Side-chain replacements in a minibinder against a zinc/iron-chelating domain protein

The starting design is a 64-residue minibinder that lays its first and third helices against a zinc/iron-chelating domain-containing protein from Alphaproteobacteria. Every structure and outcome here is a computed prediction, untested by experiment.

Target: MSNTAELRADCTRCAALCCMAPAFDKSESFAIDKPASTPCPKLSSSGACTIHEKREELGFSGCIVYECLGAGQRVTQEVFEGRSWLEEPALKDRMTRAFLAMRKIHELLAMLAAAEALPLDEEERQRMADLQADLNPPEGWSEEALARAPIEEMTARTNMFLRSLRKHVGAGSAP

Starting design: MSSKKKKKLKKLMKELRKQLDEEEIKDLDSEKLYEIFRKVAKKQKIDYEYYIIFMLFKILVLNN

A model of the two together, with the target as the first chain:
């Protein structure tokens, strides 16, 4: 059975979660401040970004480079069974919490997938597989499981493993 | 990751290592690393797939 998470966004199957869930801090990448779990002012009631083609011009370059890594459609379709805060506003905070947790999990999975290109030894391959199984369990993620997931510990373990791979790239500058 | 993307990644990593050695940058930080990465990708802004590699390289190269 394949245990590989889909790490490419499919926004046609997503409840516009990246436009609602994450906070924006006003910067060169975001023209506005936006609290978490608050729909972006540029998001239409139908879930479409009204400035999509002008995001860079209007100071929203952060939205162009942002990638949910497939967390958006997975939360919408797998965790919430196709339901959306756009039709059921009471789901907004629940979908936010699930999205932020899933996005972090998918970020870690994406970095591990990229690390597969390194010349890993057998012990390193096993450690990677163990991390992948913890981050993407075969039973999937429920809302309750995501709420209980030890995200900080998973992040620390994954980053520690990735740092142990420095020997494969000949890092020369920043001990 | 597909065989085509893995091959592309290996080539990118090799070129990045070459550039880091050639530039002899002192006090390498995330901003300097991103600029090197952008030059190797030959883009003002790297696409999503290359951005994941950049995130990985931050961990592999910088001591944060």

The binder's first helix rests on the target's Ala114, Ala117 and Leu118. Its third helix covers a largely nonpolar surface that includes the target's Met111, Leu162, Leu165 and Val169. Each mutant is made from the incumbent, the best design so far, and compared with it.

The binder's Lys6 rests on the target's Ala117. Is it true that K6L would leave binding unaffected?

Result: No, predicted binding drops, and the mutant has no reliable placement on the target. A shorter, uncharged side chain may be a poor substitute for lysine here.

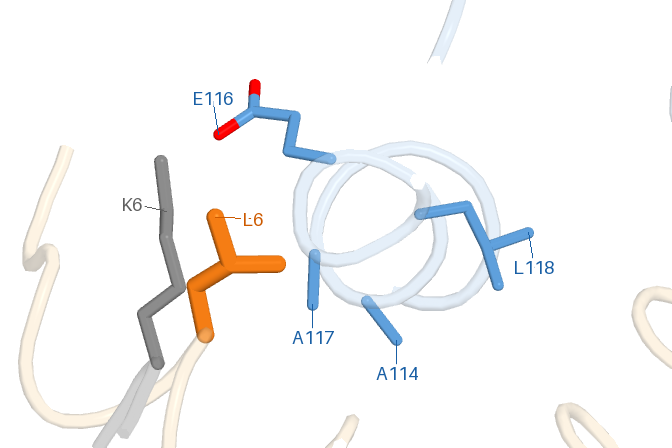
K6L overlaid on the incumbent's pose near target Ala114, Glu116, Ala117 and Leu118, with the old side chain gray, the new one orange and the target's residues blue. Each close-up shows one of several predicted models, with close polar atoms joined by dashes; a bond that most other predictions lack is treated as absent in the text.

K6R changes the same lysine beside the target's Ala117. Is this mutant worth pursuing?

Result: No, it is predicted to bind worse, and its position is uncertain. Arginine keeps the positive charge, so charge alone seems insufficient.

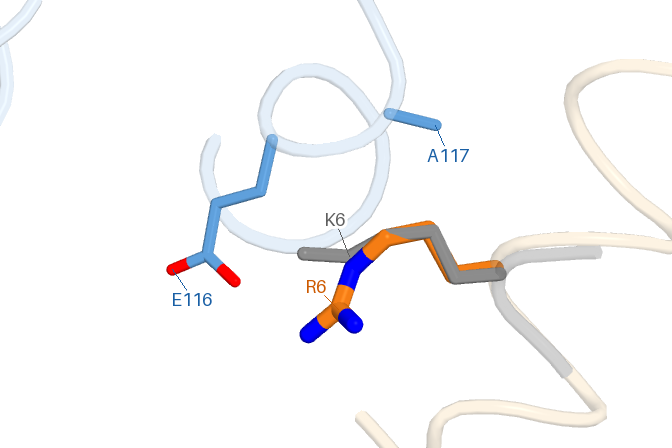
K6R overlaid on the incumbent's pose near target Glu116 and Ala117.

The binder's Met1 touches the target's Ala114, while its Ile59 packs against Met111, Leu162 and Arg163 and makes a backbone hydrogen bond to Arg166. Would M1F with I59Y bind less well than the incumbent?

Result: Yes, less well by prediction, with no dependable arrangement. Either ring might crowd the interface, but their effects cannot be separated.

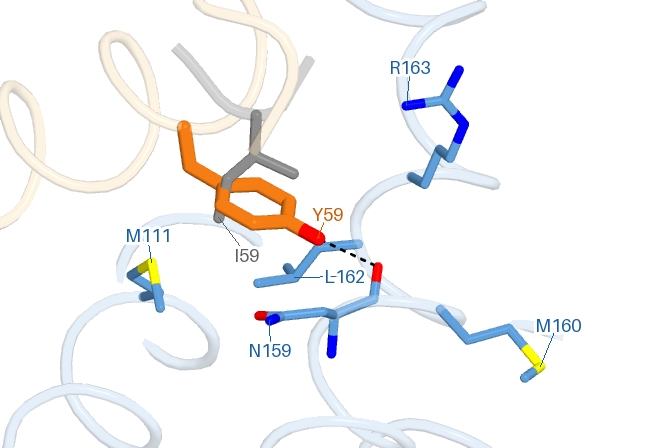
I59Y with target Met111, Asn159, Leu162 and Arg163.

The binder's Leu60 lies against the target's Leu165, Arg166 and Val169, its backbone hydrogen-bonded to Arg166. Should we expect L60F to leave binding intact or change it?

Result: Change it, much for the worse in the prediction. No convincing complex emerges. Phenylalanine is also nonpolar, so this site probably selects for size and shape.

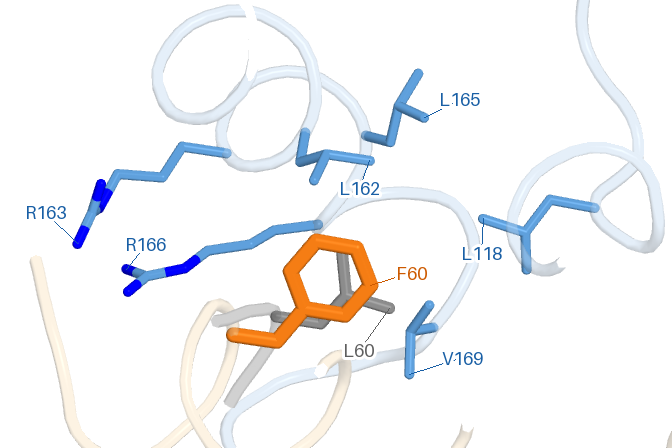
L60F with target Leu162, Leu165, Arg166 and Val169.

The binder's Met55 fits against the target's Glu107 and Met111. Is M55F a poorer binder than the incumbent?

Result: Yes, far poorer as modelled, and it cannot be placed with confidence. A rigid ring may not follow a surface that flexible methionine can.

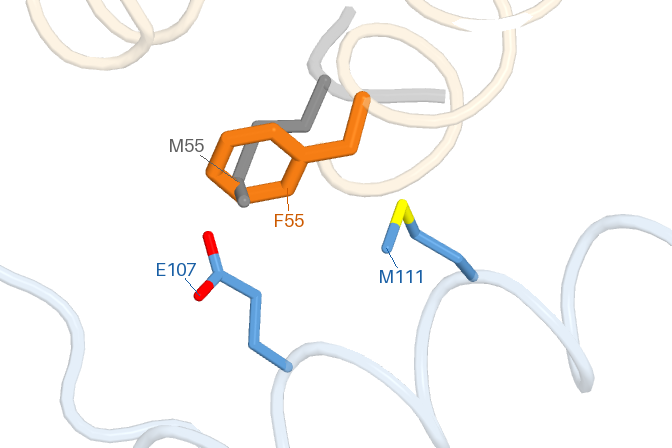
M55F with target Glu107 and Met111.

The binder's Met13 leans on the target's Leu118. How does M13R compare with the incumbent?

Result: It is predicted to underperform badly, with no settled binding mode. Pressing a charge against leucine is the likely cost.

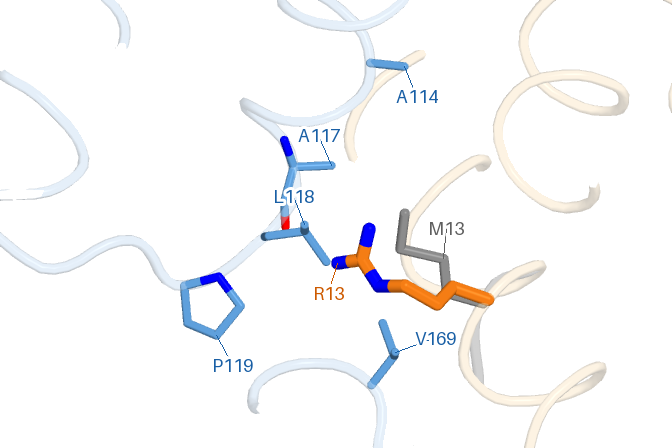
M13R overlaid on the incumbent's pose near target Ala117, Leu118, Pro119 and Val169.

The binder's Glu49 forms a salt bridge with the target's Arg8, and its Leu60 covers Leu165, Arg166 and Val169. Would E49P with L60G leave binding unaffected?

Result: No, computed binding falls and the docking is unreliable. Glycine offers nothing to pack and proline constrains the loop, so either could be responsible.

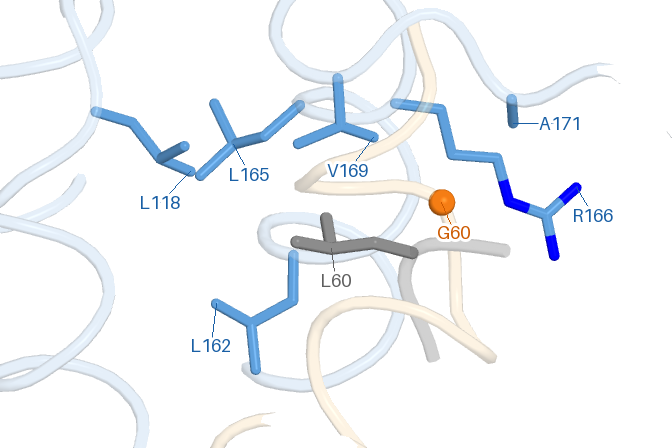
L60G overlaid on the incumbent's pose near target Leu165, Arg166 and Val169.

L60N alters only that leucine facing the target's Leu165, Arg166 and Val169. Is it worth pursuing?

Result: No, it is expected to bind far worse, and no trustworthy placement is found. Asparagine is near leucine in size but polar, suggesting that the site needs nonpolar character as well as fit.

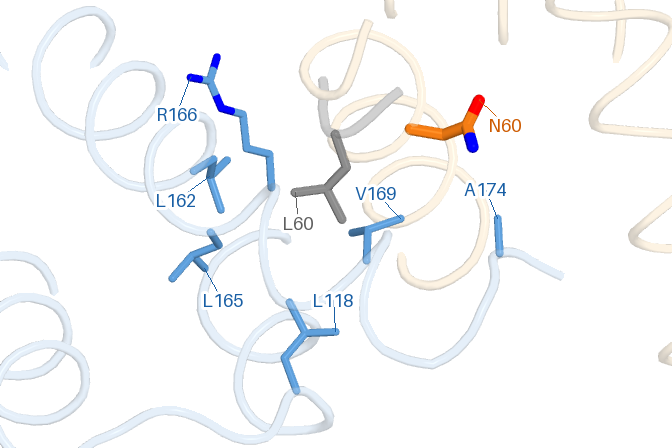
L60N with target Leu162, Leu165, Arg166 and Val169.

The binder's Lys10 only grazes the target's Ala117. Would K10Y bind less well than the incumbent?

Result: No, it is predicted to bind far better and becomes the incumbent. Tyr10 packs against the target's Leu118 and Pro119 and hydrogen-bonds to the backbone of His168. Its ring probably helps by covering nonpolar loop surface that lysine left unused.

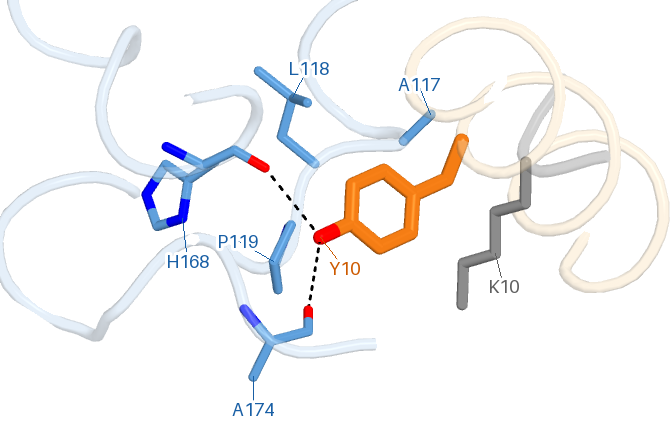
K10Y with target Leu118, Pro119 and His168.

The binder's Lys14 has no lasting target contact, and its Tyr51 hydrogen-bonds to the target's Glu107. Should K14M with Y51N leave binding intact or change it?

Result: Change it, for the better in the model, and both replacements are carried forward. Met14 reaches the target's Val169, while Asn51 gives up the hydrogen bond and brushes Val65. The added nonpolar packing is a plausible cause, but neither replacement is tested alone.

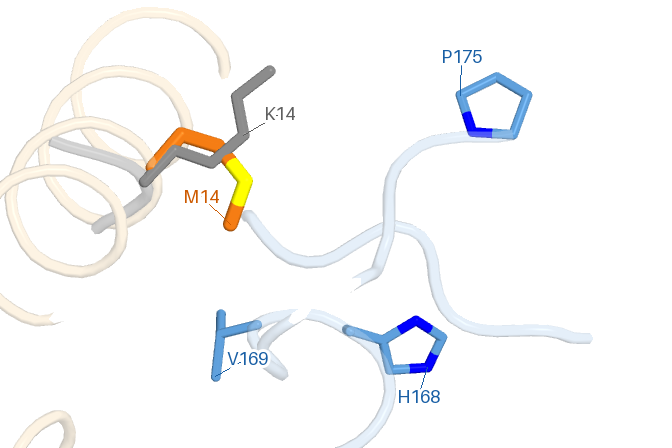
K14M with target His168, Val169 and Pro175.

The binder's Lys6 now lies along the target's Glu116 and Ala117. Is K6I a poorer binder than the incumbent?

Result: Yes, a poorer one by prediction. Ile6 keeps Ala117 but loses Glu116. Given the leucine and arginine outcomes, lysine's slender reach and charge may matter together.

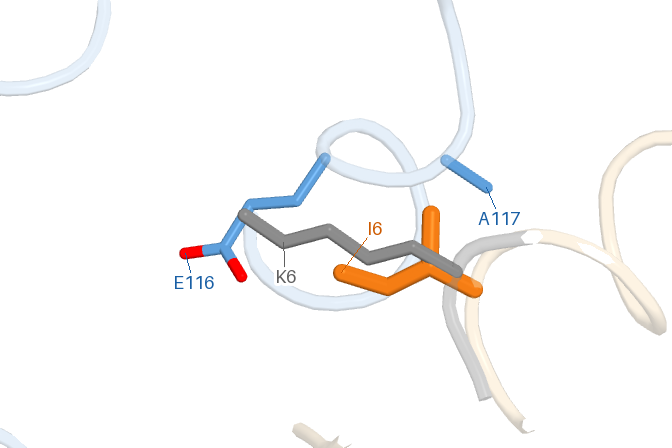
K6I with target Glu116 and Ala117.

The binder's Met55 still meets the target's Glu107 and Met111. How does M55F fare against the present incumbent?

Result: It is predicted to underperform. Phe55 hardly reaches either partner, again suggesting a poor fit for the ring. Elsewhere, the binder's Ile52 picks up the target's Glu107, and its Lys6 comes near the like-charged Arg125.

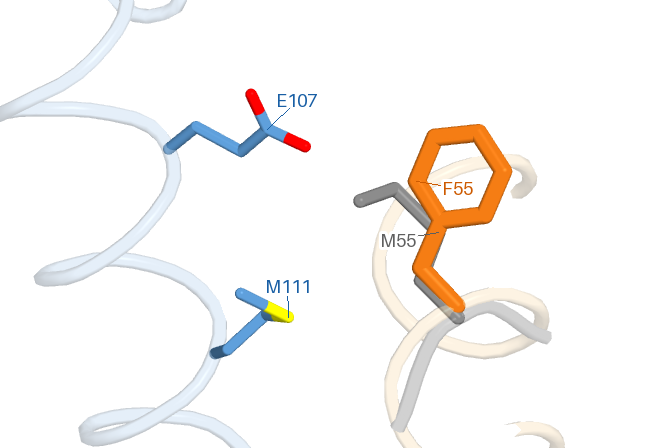
M55F with target Glu107 and Met111.

The binder's Tyr10 covers the target's Leu118 and Pro119, and its Asp21 skims Ala171. Would Y10I with D21V leave binding unaffected?

Result: No, predicted binding drops sharply. Ile10 makes only glancing contacts, and Val21 has no steady partner. The binder's Met13, Arg17 and Leu56 also lose the target's Leu118, Val169 and Ala115, respectively. Losing the ring is the likelier cause, though D21V may contribute.

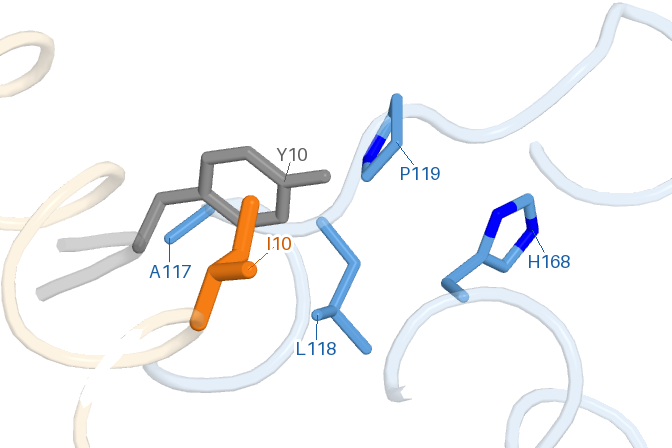
Y10I with target Ala117, Leu118, Pro119 and His168.

The binder's Lys6 adjoins the target's Glu116 and Ala117, and its Leu62 makes a backbone hydrogen bond to Arg166. Is K6E with L62K worth pursuing?

Result: No, modelled binding is far worse, with no credible docking. Glu6 could repel the target's Glu116, and Lys62 its Arg166; the blame cannot be divided.

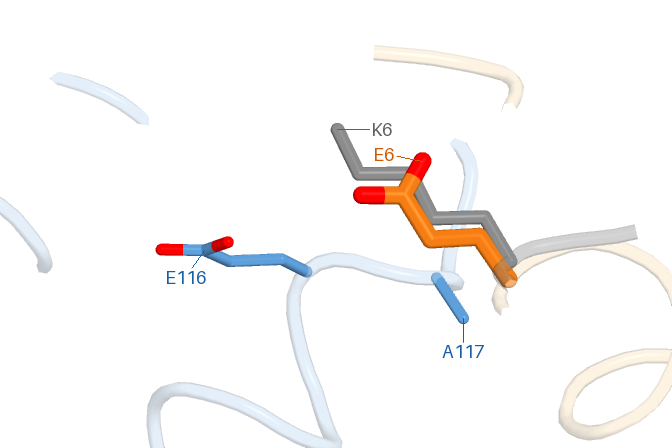
K6E with target Glu116 and Ala117.

The binder's Glu49 now just brushes the target's Glu67, while its Leu62 retains the backbone bond to Arg166. Would E49I with L62P bind less well than the incumbent?

Result: Yes, much less well in the prediction. Neither new residue holds a target contact. The binder's Met1 leaves the target's Ala114, although its Tyr10 gains Pro175 and its Asp47 pairs with Arg8. Proline may disturb the backbone that met Arg166, but its effect is not isolated.

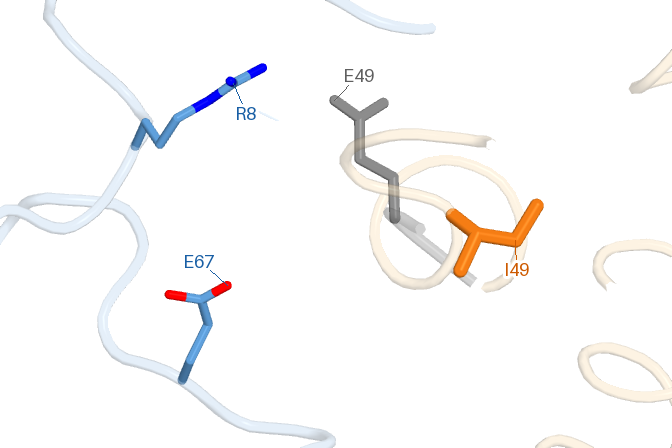
E49I with target Arg8 and Glu67.

The binder's Ile59 contacts the target's Met111, Leu162 and Arg163, with a backbone bond to Arg166. Should I59T leave binding intact or change it?

Result: Leave it about intact, by prediction, so the incumbent stays. Thr59 keeps only Leu162 and the backbone bond, which suggests that the other contacts are dispensable.

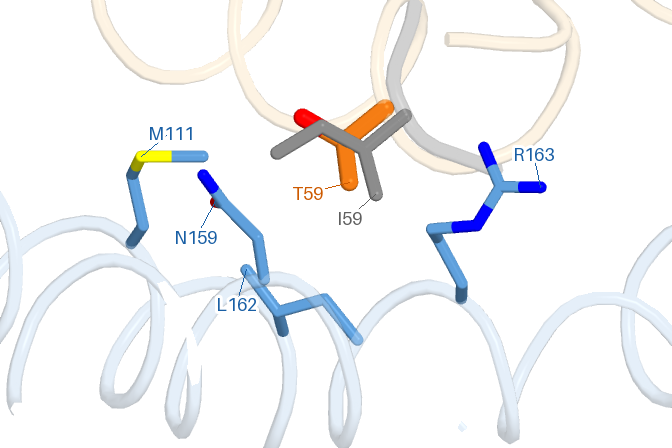
I59T with target Met111, Asn159, Leu162 and Arg163.

The binder's Glu49 remains in slight contact with the target's Glu67. Is E49S a poorer binder than the incumbent?

Result: No, it is a better predicted binder and becomes the incumbent. Ser49 itself still only skims Glu67. The binder's Asp47 gains a salt bridge to the target's Arg8, and its Tyr48 hydrogen-bonds to the Ala110 backbone and packs against Ala114, which Met1 leaves. A small, neutral residue may let this loop settle more favorably.

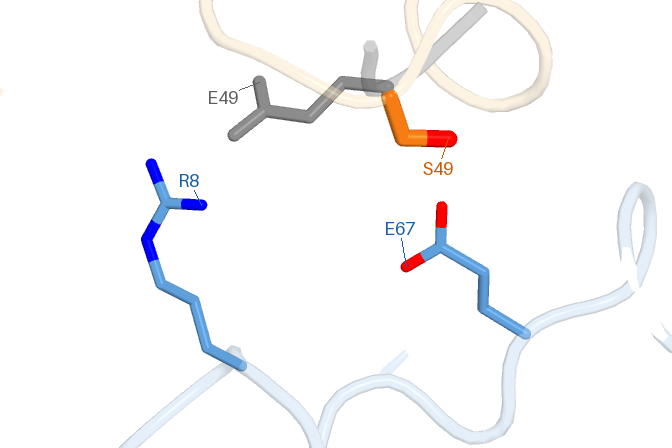
E49S with target Arg8 and Glu67.

The binder's Leu56 sits on the target's Ala114, Ala115 and Leu162, and its Leu60 on Leu118, Leu165 and Val169. How does L56Y with L60N compare with the incumbent?

Result: It is predicted to fall far short, with no reliable complex. L60N was already damaging alone, so the tyrosine's own effect is unknown.

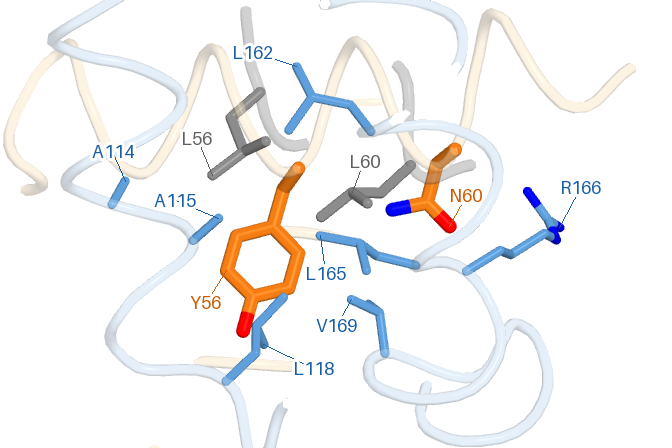
L56Y and L60N with target Ala114, Ala115, Leu118, Leu162, Leu165 and Val169.

The best design overall carries K10Y, K14M, E49S and Y51N. It is predicted to bind far better than the start, and its interface is modelled with confidence.

Final design: MSSKKKKKLYKLMMELRKQLDEEEIKDLDSEKLYEIFRKVAKKQKIDYSYNIIFMLFKILVLNN

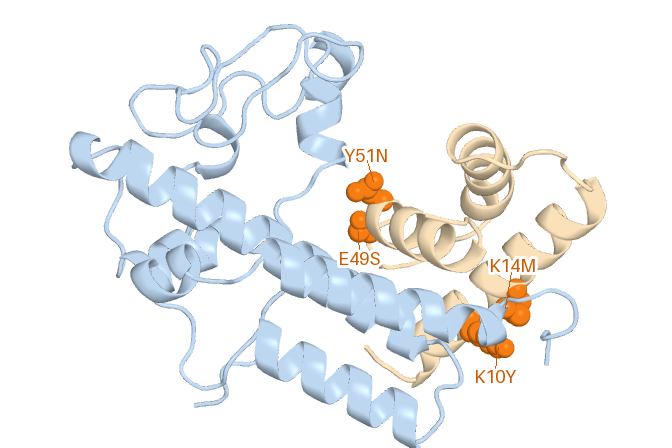
The final complex, with the target pale blue, the binder pale orange and side chains that differ from the start as orange spheres.

The predictions favor well-fitted nonpolar side chains over the target's Met111, Ala114, Leu118, Leu162, Leu165 and Val169. On the binder, that means keeping Met13, Met55 and Leu60, alongside Leu9, Ile52 and Leu56, whose roles are not separately tested. They also favor tyrosine at binder position 10 against the target's Leu118 and Pro119, lysine at 6 beside Glu116, and serine at 49. Met14 and Asn51 are favored as a pair, and position 59 accepts isoleucine or threonine. They disfavor phenylalanine at 55 or 60, arginine at 13, asparagine at 60 and, less certainly, changes at 62, whose backbone meets the target's Arg166.